User: Which surface of this HMA domain-containing protein does my antibody Fv cover?

Target: MTVTTYRVEGMTCGHCVSSVTSEVSKIEGVTGVNVDLTAKLVTVTSGAALDDTAVGAAVDEAGYELAGRVEARDDDAAGAEKAGACCGSGGCS

Starting Fv: VH: QVQLVQSGAEVKKPGASVKVSCKASGYDFTWSFIHWVRQAPGQGLEWMGYIFPRTGAAKYNEKFKGKATMTSDTSASTAYMELSSLRSDDTAVYYCARFKRNPQLETYWGQGTTVTVSS VL: DIVMTQSPSTLSASVGDRVTITCKASQSIGTRLAWYQQKPGKAPKLLISDASSLRSGVPSRFSGSGSGTEFTLTISSLQPDDFATYFCQQEALSNPTFGQGTKLEIK

Modelled complex:
Amino acid sequence: MTVTTYRVEGMTCGHCVSSVTSEVSKIEGVTGVNVDLTAKLVTVTSGAALDDTAVGAAVDEAGYELAGRVEARDDDAAGAEKAGACCGSGGCS
Amino acid sequence: QVQLVQSGAEVKKPGASVKVSCKASGYDFTWSFIHWVRQAPGQGLEWMGYIFPRTGAAKYNEKFKGKATMTSDTSASTAYMELSSLRSDDTAVYYCARFKRNPQLETYWGQGTTVTVSS
Amino acid sequence: DIVMTQSPSTLSASVGDRVTITCKASQSIGTRLAWYQQKPGKAPKLLISDASSLRSGVPSRFSGSGSGTEFTLTISSLQPDDFATYFCQQEALSNPTFGQGTKLEIK
């Protein structure tokens, strides 16, 4: 399970959450989409690593612009717990 | 400010190839689609395809598959379009463009590159 | 693909005239339509987006209207600088498509 966060520009209207969610959800392997309008971020949960072209195409179809990918720490599978209840750096269950 | 600056005019013989460049500045080139549009003399605009520089993936209008090849060089912030096996009816102005469908985002065009194919 | 059809193909008019150019889409595009002006040897210049939204720096004599499948560009009082070719473009679905153009000529 992979969580990838993208910067998306142009999301200033009320319908952009549904538009982006609909188009990004069409990408094979996507199981969740979260749109943060204030931060201009789209967070995608998928079973496998995402193809940036596929995400770019989906965001473009929705009418917006992919502007980058947020570089983040690896997330643990399922549950996405930071080192706490997970075994990241010392949080074994 | 965003700019798309294209390479200069080309005169070619039938059967040759030509590679048009489109140098971008003023924005993050890697994350934005670059479209190519042609305009034959006295004619309208015709979409040829796009490239996504982040990955190098391209999508082509079916009419131009096999004729056009779109590439990019992210280190030079430059997109390329190559036309192969030129014929006289490939004579046109070729534009690169950064299209945006949201009115809060800006659309930018290159100045155009004239390609003339004559014996 | 969404086919965009413009009329007329050529329009002759005098300075001061009110002119109207029509664009029809082969299917509904809501208000997702752009108008461009193009002068010889120059790239297209975006005038109007979203059917009626005038772009910054475009004179107020230009206006756009319409929704669904029929759209109009109007110049309320034609000026010498307005003699050019005008194109519509759909911006609703997938790959962009363009009308064939309307050449506005001085009479």

Expert: It covers an acidic face running from the helix bearing Asp52, Thr53, Asp60 and Glu61 to the strand bearing Glu65. All structures and outcomes here are computed predictions, untested by experiment. Numbering is sequential along each chain; binder residues are marked heavy or light, and unmarked ones are the target's.

User: Heavy Phe52, in CDR-H2, rests against Asp52 and Thr53. Does isoleucine in its place impair binding?

Expert: Yes, predicted binding is severely impaired. No reliable pose emerges, suggesting that a branched side chain cannot replace this ring. The starting design remains the incumbent, the best so far.

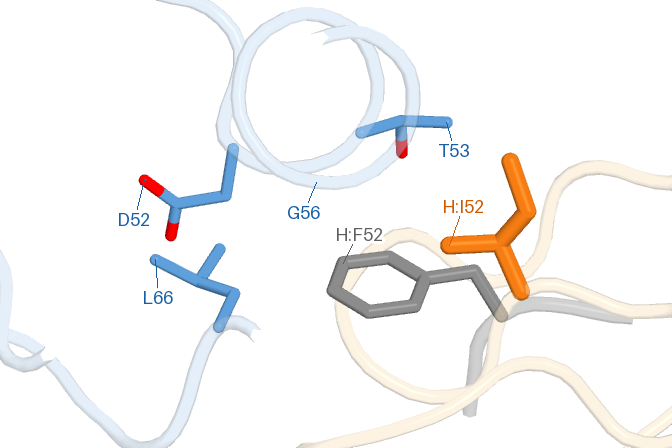
Isoleucine (orange) in place of heavy Phe52 (gray), overlaid on the earlier pose, with target Asp52 and Thr53 (blue). In every panel, a dashed line is a polar contact in that particular model; the description keeps to bonds found in a majority of the models.

User: Light Ser94, in CDR-L3, hydrogen-bonds to Glu61 through its backbone. Can a design with leucine there out-bind the incumbent?

Expert: No, it is predicted to tie, and ties are not carried forward. Leucine adds contact with Ala57 and keeps the bond, which needs no particular side chain.

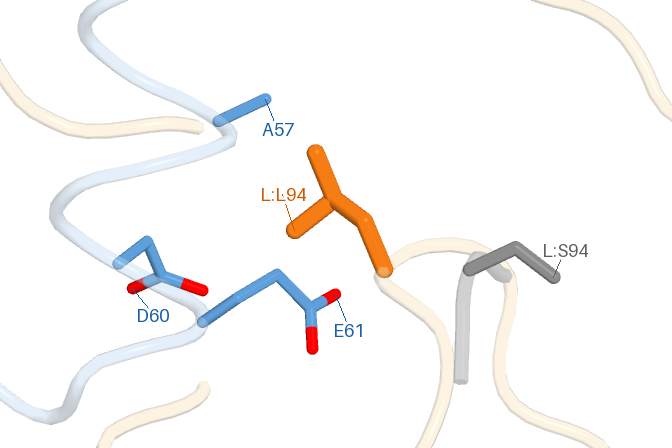
Leucine in place of light Ser94 near Ala57 and Glu61, with the old binder overlaid on the new pose.

User: Is tyrosine in place of heavy Phe52, with glutamine in place of light Glu91, likely to be harmful? That CDR-L3 glutamate has no stable target contact.

Expert: No, likely beneficial, and this design becomes the incumbent. Tyrosine keeps the Thr53 contact but loses Asp52, while glutamine makes no lasting contact. Removing negative charge may suit an acidic target, but neither substitution can be credited alone.

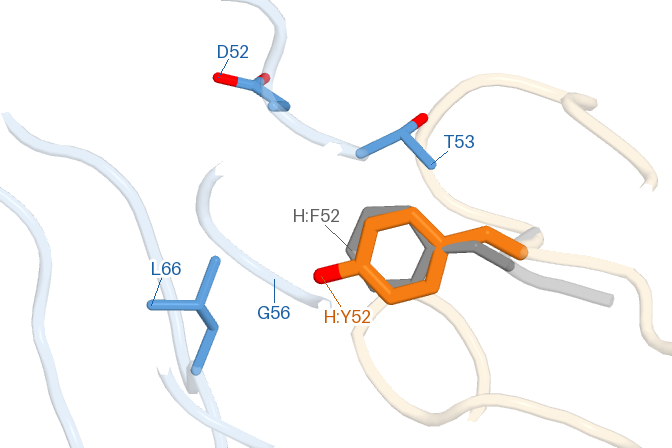
Tyrosine in place of heavy Phe52, with Asp52 and Thr53.

User: Heavy Ser32, in CDR-H1, hydrogen-bonds to Glu65. Is binding diminished with arginine there?

Expert: Yes, sharply, in the prediction. Arginine forms a salt bridge with Glu65 and bonds to the Leu66 backbone, but heavy Lys100 loses its own Glu65 bridge and heavy Arg101 shifts partners. The long side chain may disrupt an existing network.

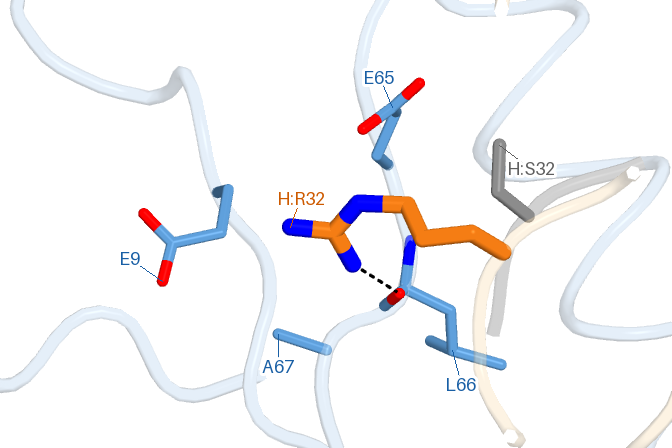
Arginine in place of heavy Ser32, with Glu65 and Leu66.

User: Light Arg32, in CDR-L1, only grazes Glu61. Is leucine in its place an upgrade?

Expert: No, it's a large predicted downgrade, with no dependable pose. Positive charge near Glu61 may matter even without close contact.

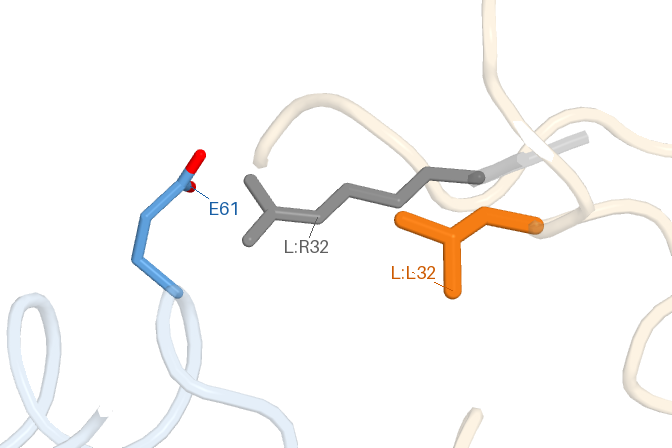
Leucine in place of light Arg32, with Glu61.

User: Heavy Asp28, in CDR-H1, brushes Ala67. Does phenylalanine there impair binding?

Expert: No, modelled binding is left intact. The ring lies against Glu9, Glu65 and Ala67, but heavy Ser32 and heavy Lys100 lose their polar links to Glu65. Gains and losses plausibly cancel.

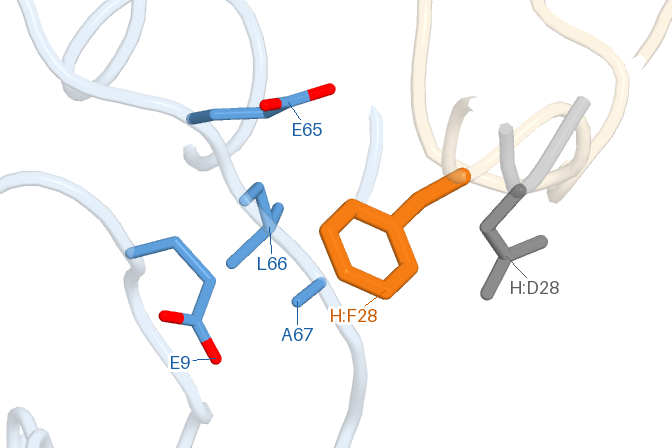
Phenylalanine in place of heavy Asp28, with Glu9, Glu65 and Ala67.

User: Light Leu93, in CDR-L3, scarcely meets Glu61. Can a design with glutamine there out-bind the incumbent?

Expert: No, the prediction is a tie. Glutamine engages Glu61 just as little, so its amide apparently adds nothing.

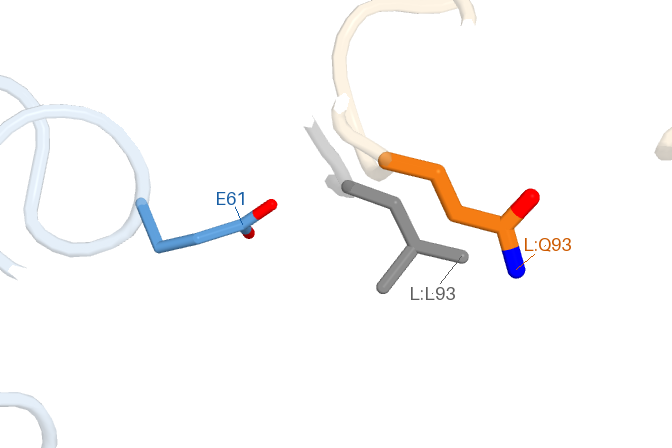
Glutamine in place of light Leu93, with Glu61.

User: Heavy Thr55, in CDR-H2, sits against Asp52 and Thr53, hydrogen-bonding to the latter. Is asparagine there likely to be harmful?

Expert: Yes, likely very harmful. The Fv cannot be placed with confidence. Asparagine is polar too, but probably lacks the shape to pack and bond at once here.

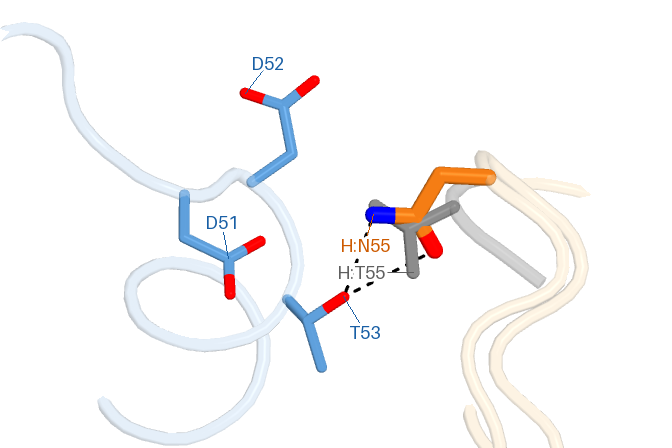
Asparagine in place of heavy Thr55, with Asp52 and Thr53.

User: Is binding diminished with arginine in place of light Ser94, whose backbone bonds to Glu61?

Expert: No, it is computed to be about the same. Arginine reaches Ala57, and both it and light Arg32 form salt bridges with Glu61. Such bridges may only repay the cost of shedding water.

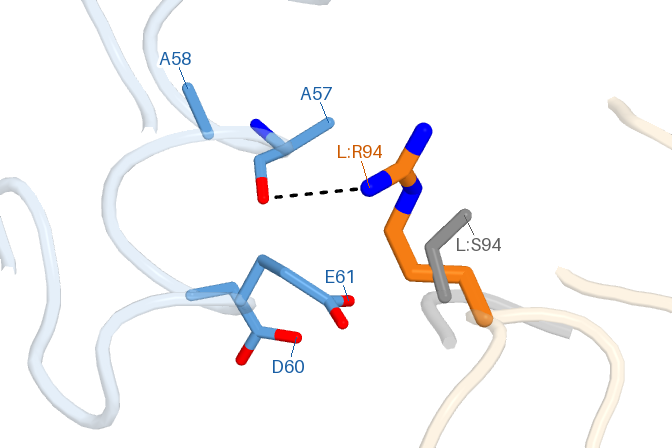
Arginine in place of light Ser94, with Ala57 and Glu61.

User: Heavy Arg54, in CDR-H2, forms a salt bridge with Asp52 but lies near the like-charged Arg69. Light Ala92, in CDR-L3, skims Glu61. Is threonine in place of the first, with aspartate in place of the second, an upgrade?

Expert: No, it's a predicted sideways move. Threonine gives up both the bridge and the repulsion. Aspartate brings negative charge near Glu61, which gains a bridge to heavy Arg101. These effects may offset one another.

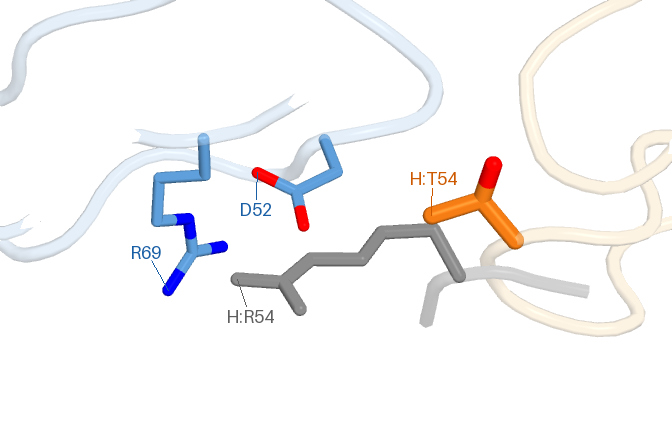
Threonine in place of heavy Arg54, with Asp52 and Arg69.

User: Heavy Ala57, in CDR-H2, touches Thr53. Does leucine there impair binding?

Expert: Yes, predicted binding is impaired. Leucine still touches Thr53, and light Arg32 gains a bridge to Glu61, so the contacts don't explain the loss. Space may be limited.

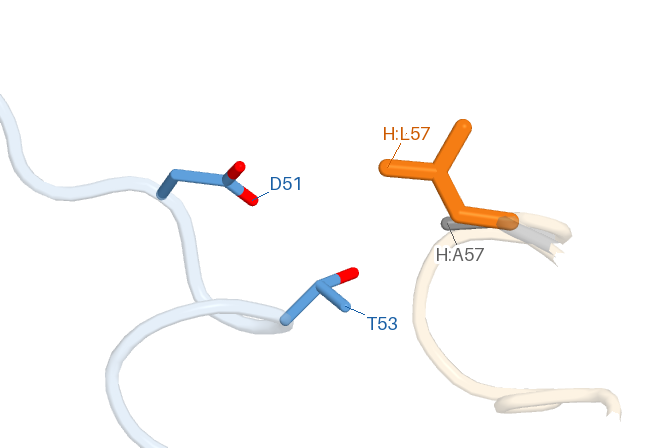
Leucine in place of heavy Ala57, with Asp51 and Thr53.

User: Can a design with asparagine in place of heavy Arg54, the partner of Asp52, out-bind the incumbent?

Expert: No, it is expected to fall short. A hydrogen bond replaces the salt bridge and packing. That loss may matter, although the threonine design tied without the bridge, perhaps through compensation elsewhere.

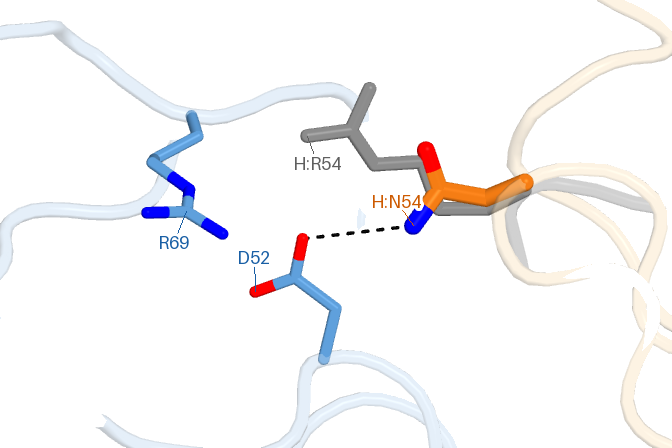
Asparagine in place of heavy Arg54, with Asp52 and Arg69.

User: Heavy Ile34, in CDR-H1, makes no persistent target contact. Is leucine there likely to be harmful?

Expert: No, likely beneficial, and it joins the incumbent. Leucine makes no such contact either, but heavy Leu105 now meets Glu9, and light Leu93 meets Ala57 and Asp60. Altered internal packing may reposition the loops.

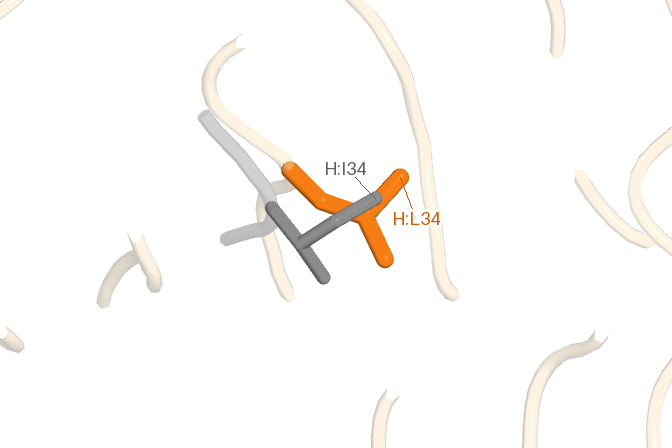
Leucine in place of heavy Ile34, with no target residue close enough to draw.

User: Heavy Phe33, in CDR-H1, covers Gly56, Ala57 and Asp60. Is binding diminished with isoleucine there?

Expert: Yes, predicted binding is greatly diminished, and the pose becomes uncertain. Glycine and alanine leave a shallow patch on the helix that probably suits a flat ring.

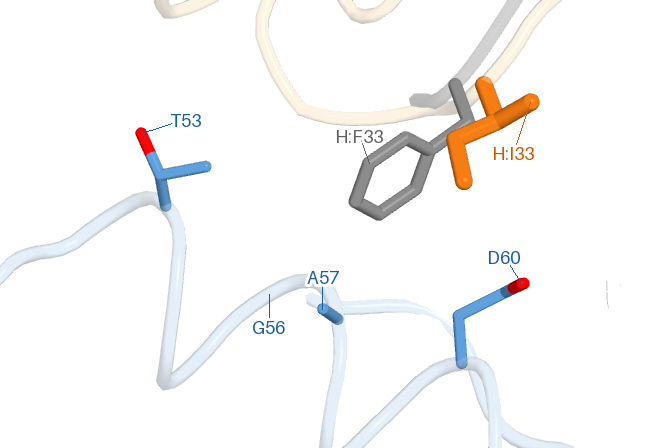
Isoleucine in place of heavy Phe33, with Gly56, Ala57 and Asp60.

User: Heavy Tyr52 leans on Thr53. Is histidine in its place an upgrade?

Expert: No, it's a steep computed downgrade, without a convincing pose. Since isoleucine also fares badly, the site seems to prefer the larger ring of phenylalanine or tyrosine.

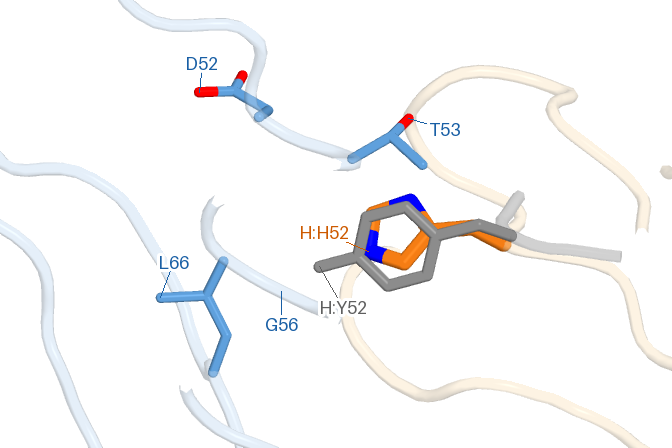
Histidine in place of heavy Tyr52, with Asp52 and Thr53.

User: Does serine in place of light Ala92, at the fringe of Glu61, impair binding?

Expert: No, it improves predicted binding and joins the incumbent. Serine still only skims Glu61, and heavy Leu105 loses Glu9, so the contacts leave the gain unexplained.

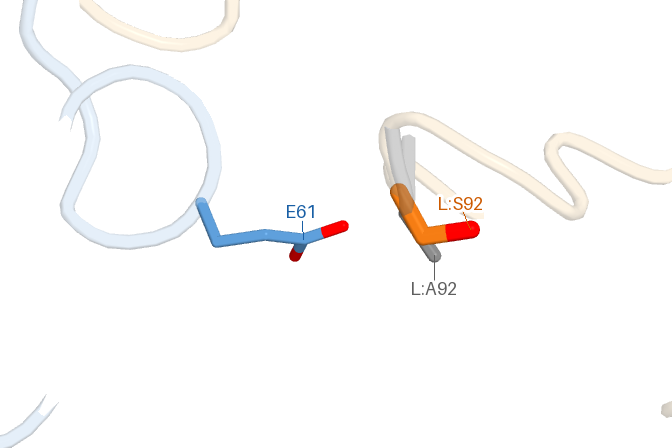
Serine in place of light Ala92, with Glu61.

User: Light Ser52, in CDR-L2, has no regular target partner. Can a design with threonine there out-bind the incumbent?

Expert: No, it ties in the prediction. Threonine finds no partner either, presumably being too distant.

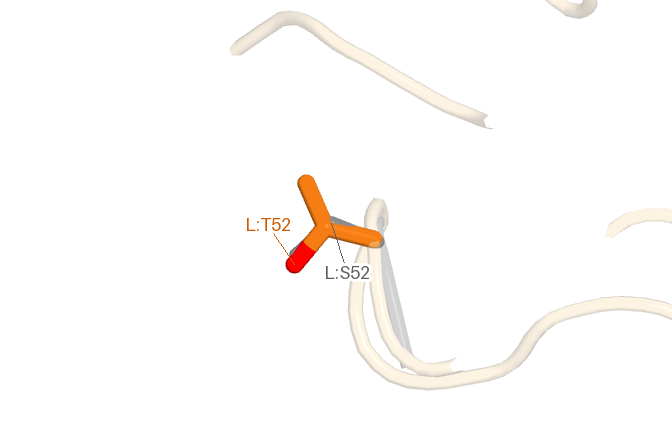
Threonine in place of light Ser52, with the old binder overlaid on the new pose and no target residue nearby.

User: Is valine in place of heavy Asp28, which brushes Ala67, likely to be harmful?

Expert: No, likely neutral. Valine also just brushes Ala67, while heavy Leu105 regains Glu9. With phenylalanine also tying, this position looks tolerant.

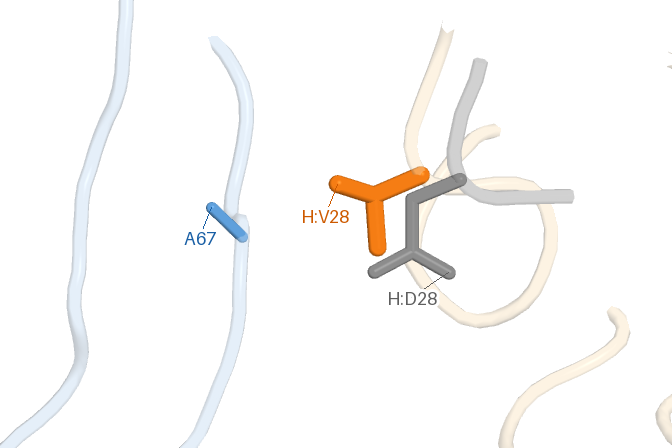
Valine in place of heavy Asp28, with Ala67.

User: Which design is best overall?

Expert: The incumbent carrying heavy Leu34, heavy Tyr52, light Gln91 and light Ser92. It is predicted to bind far better than the start, with a confidently modelled interface.

Sequence: VH: QVQLVQSGAEVKKPGASVKVSCKASGYDFTWSFLHWVRQAPGQGLEWMGYIYPRTGAAKYNEKFKGKATMTSDTSASTAYMELSSLRSDDTAVYYCARFKRNPQLETYWGQGTTVTVSS VL: DIVMTQSPSTLSASVGDRVTITCKASQSIGTRLAWYQQKPGKAPKLLISDASSLRSGVPSRFSGSGSGTEFTLTISSLQPDDFATYFCQQQSLSNPTFGQGTKLEIK

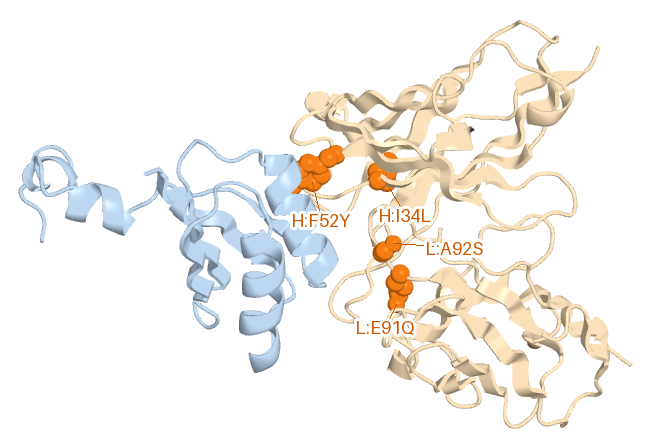
The final complex, with the target pale blue, the binder pale orange and the substituted side chains as orange spheres.

User: What does this target want from a binder?

Expert: The predictions favor aromatic rings against the helix: phenylalanine at heavy 33, and tyrosine or phenylalanine at heavy 52. Beside Thr53, they favor compact residues, threonine at heavy 55 and alanine at heavy 57. Heavy Trp31 spans Asp52 and Leu66 through Arg69, though no substitution tests it.

The acidic residues pair with positive charges: Asp52 with heavy Arg54, Glu61 with light Arg32, and Glu65 with heavy Arg98 and heavy Lys100, supported by the small heavy Ser32. Gains can also come from subtle substitutions with little direct contact, such as heavy Leu34 and light Ser92.

The predictions argue against shrinking the rings at heavy 33 and 52, enlarging heavy 32 or 57, putting asparagine at heavy 54 or 55, or making light 32 hydrophobic. Extra contacts at heavy 28 or light 94 bring no predicted advantage.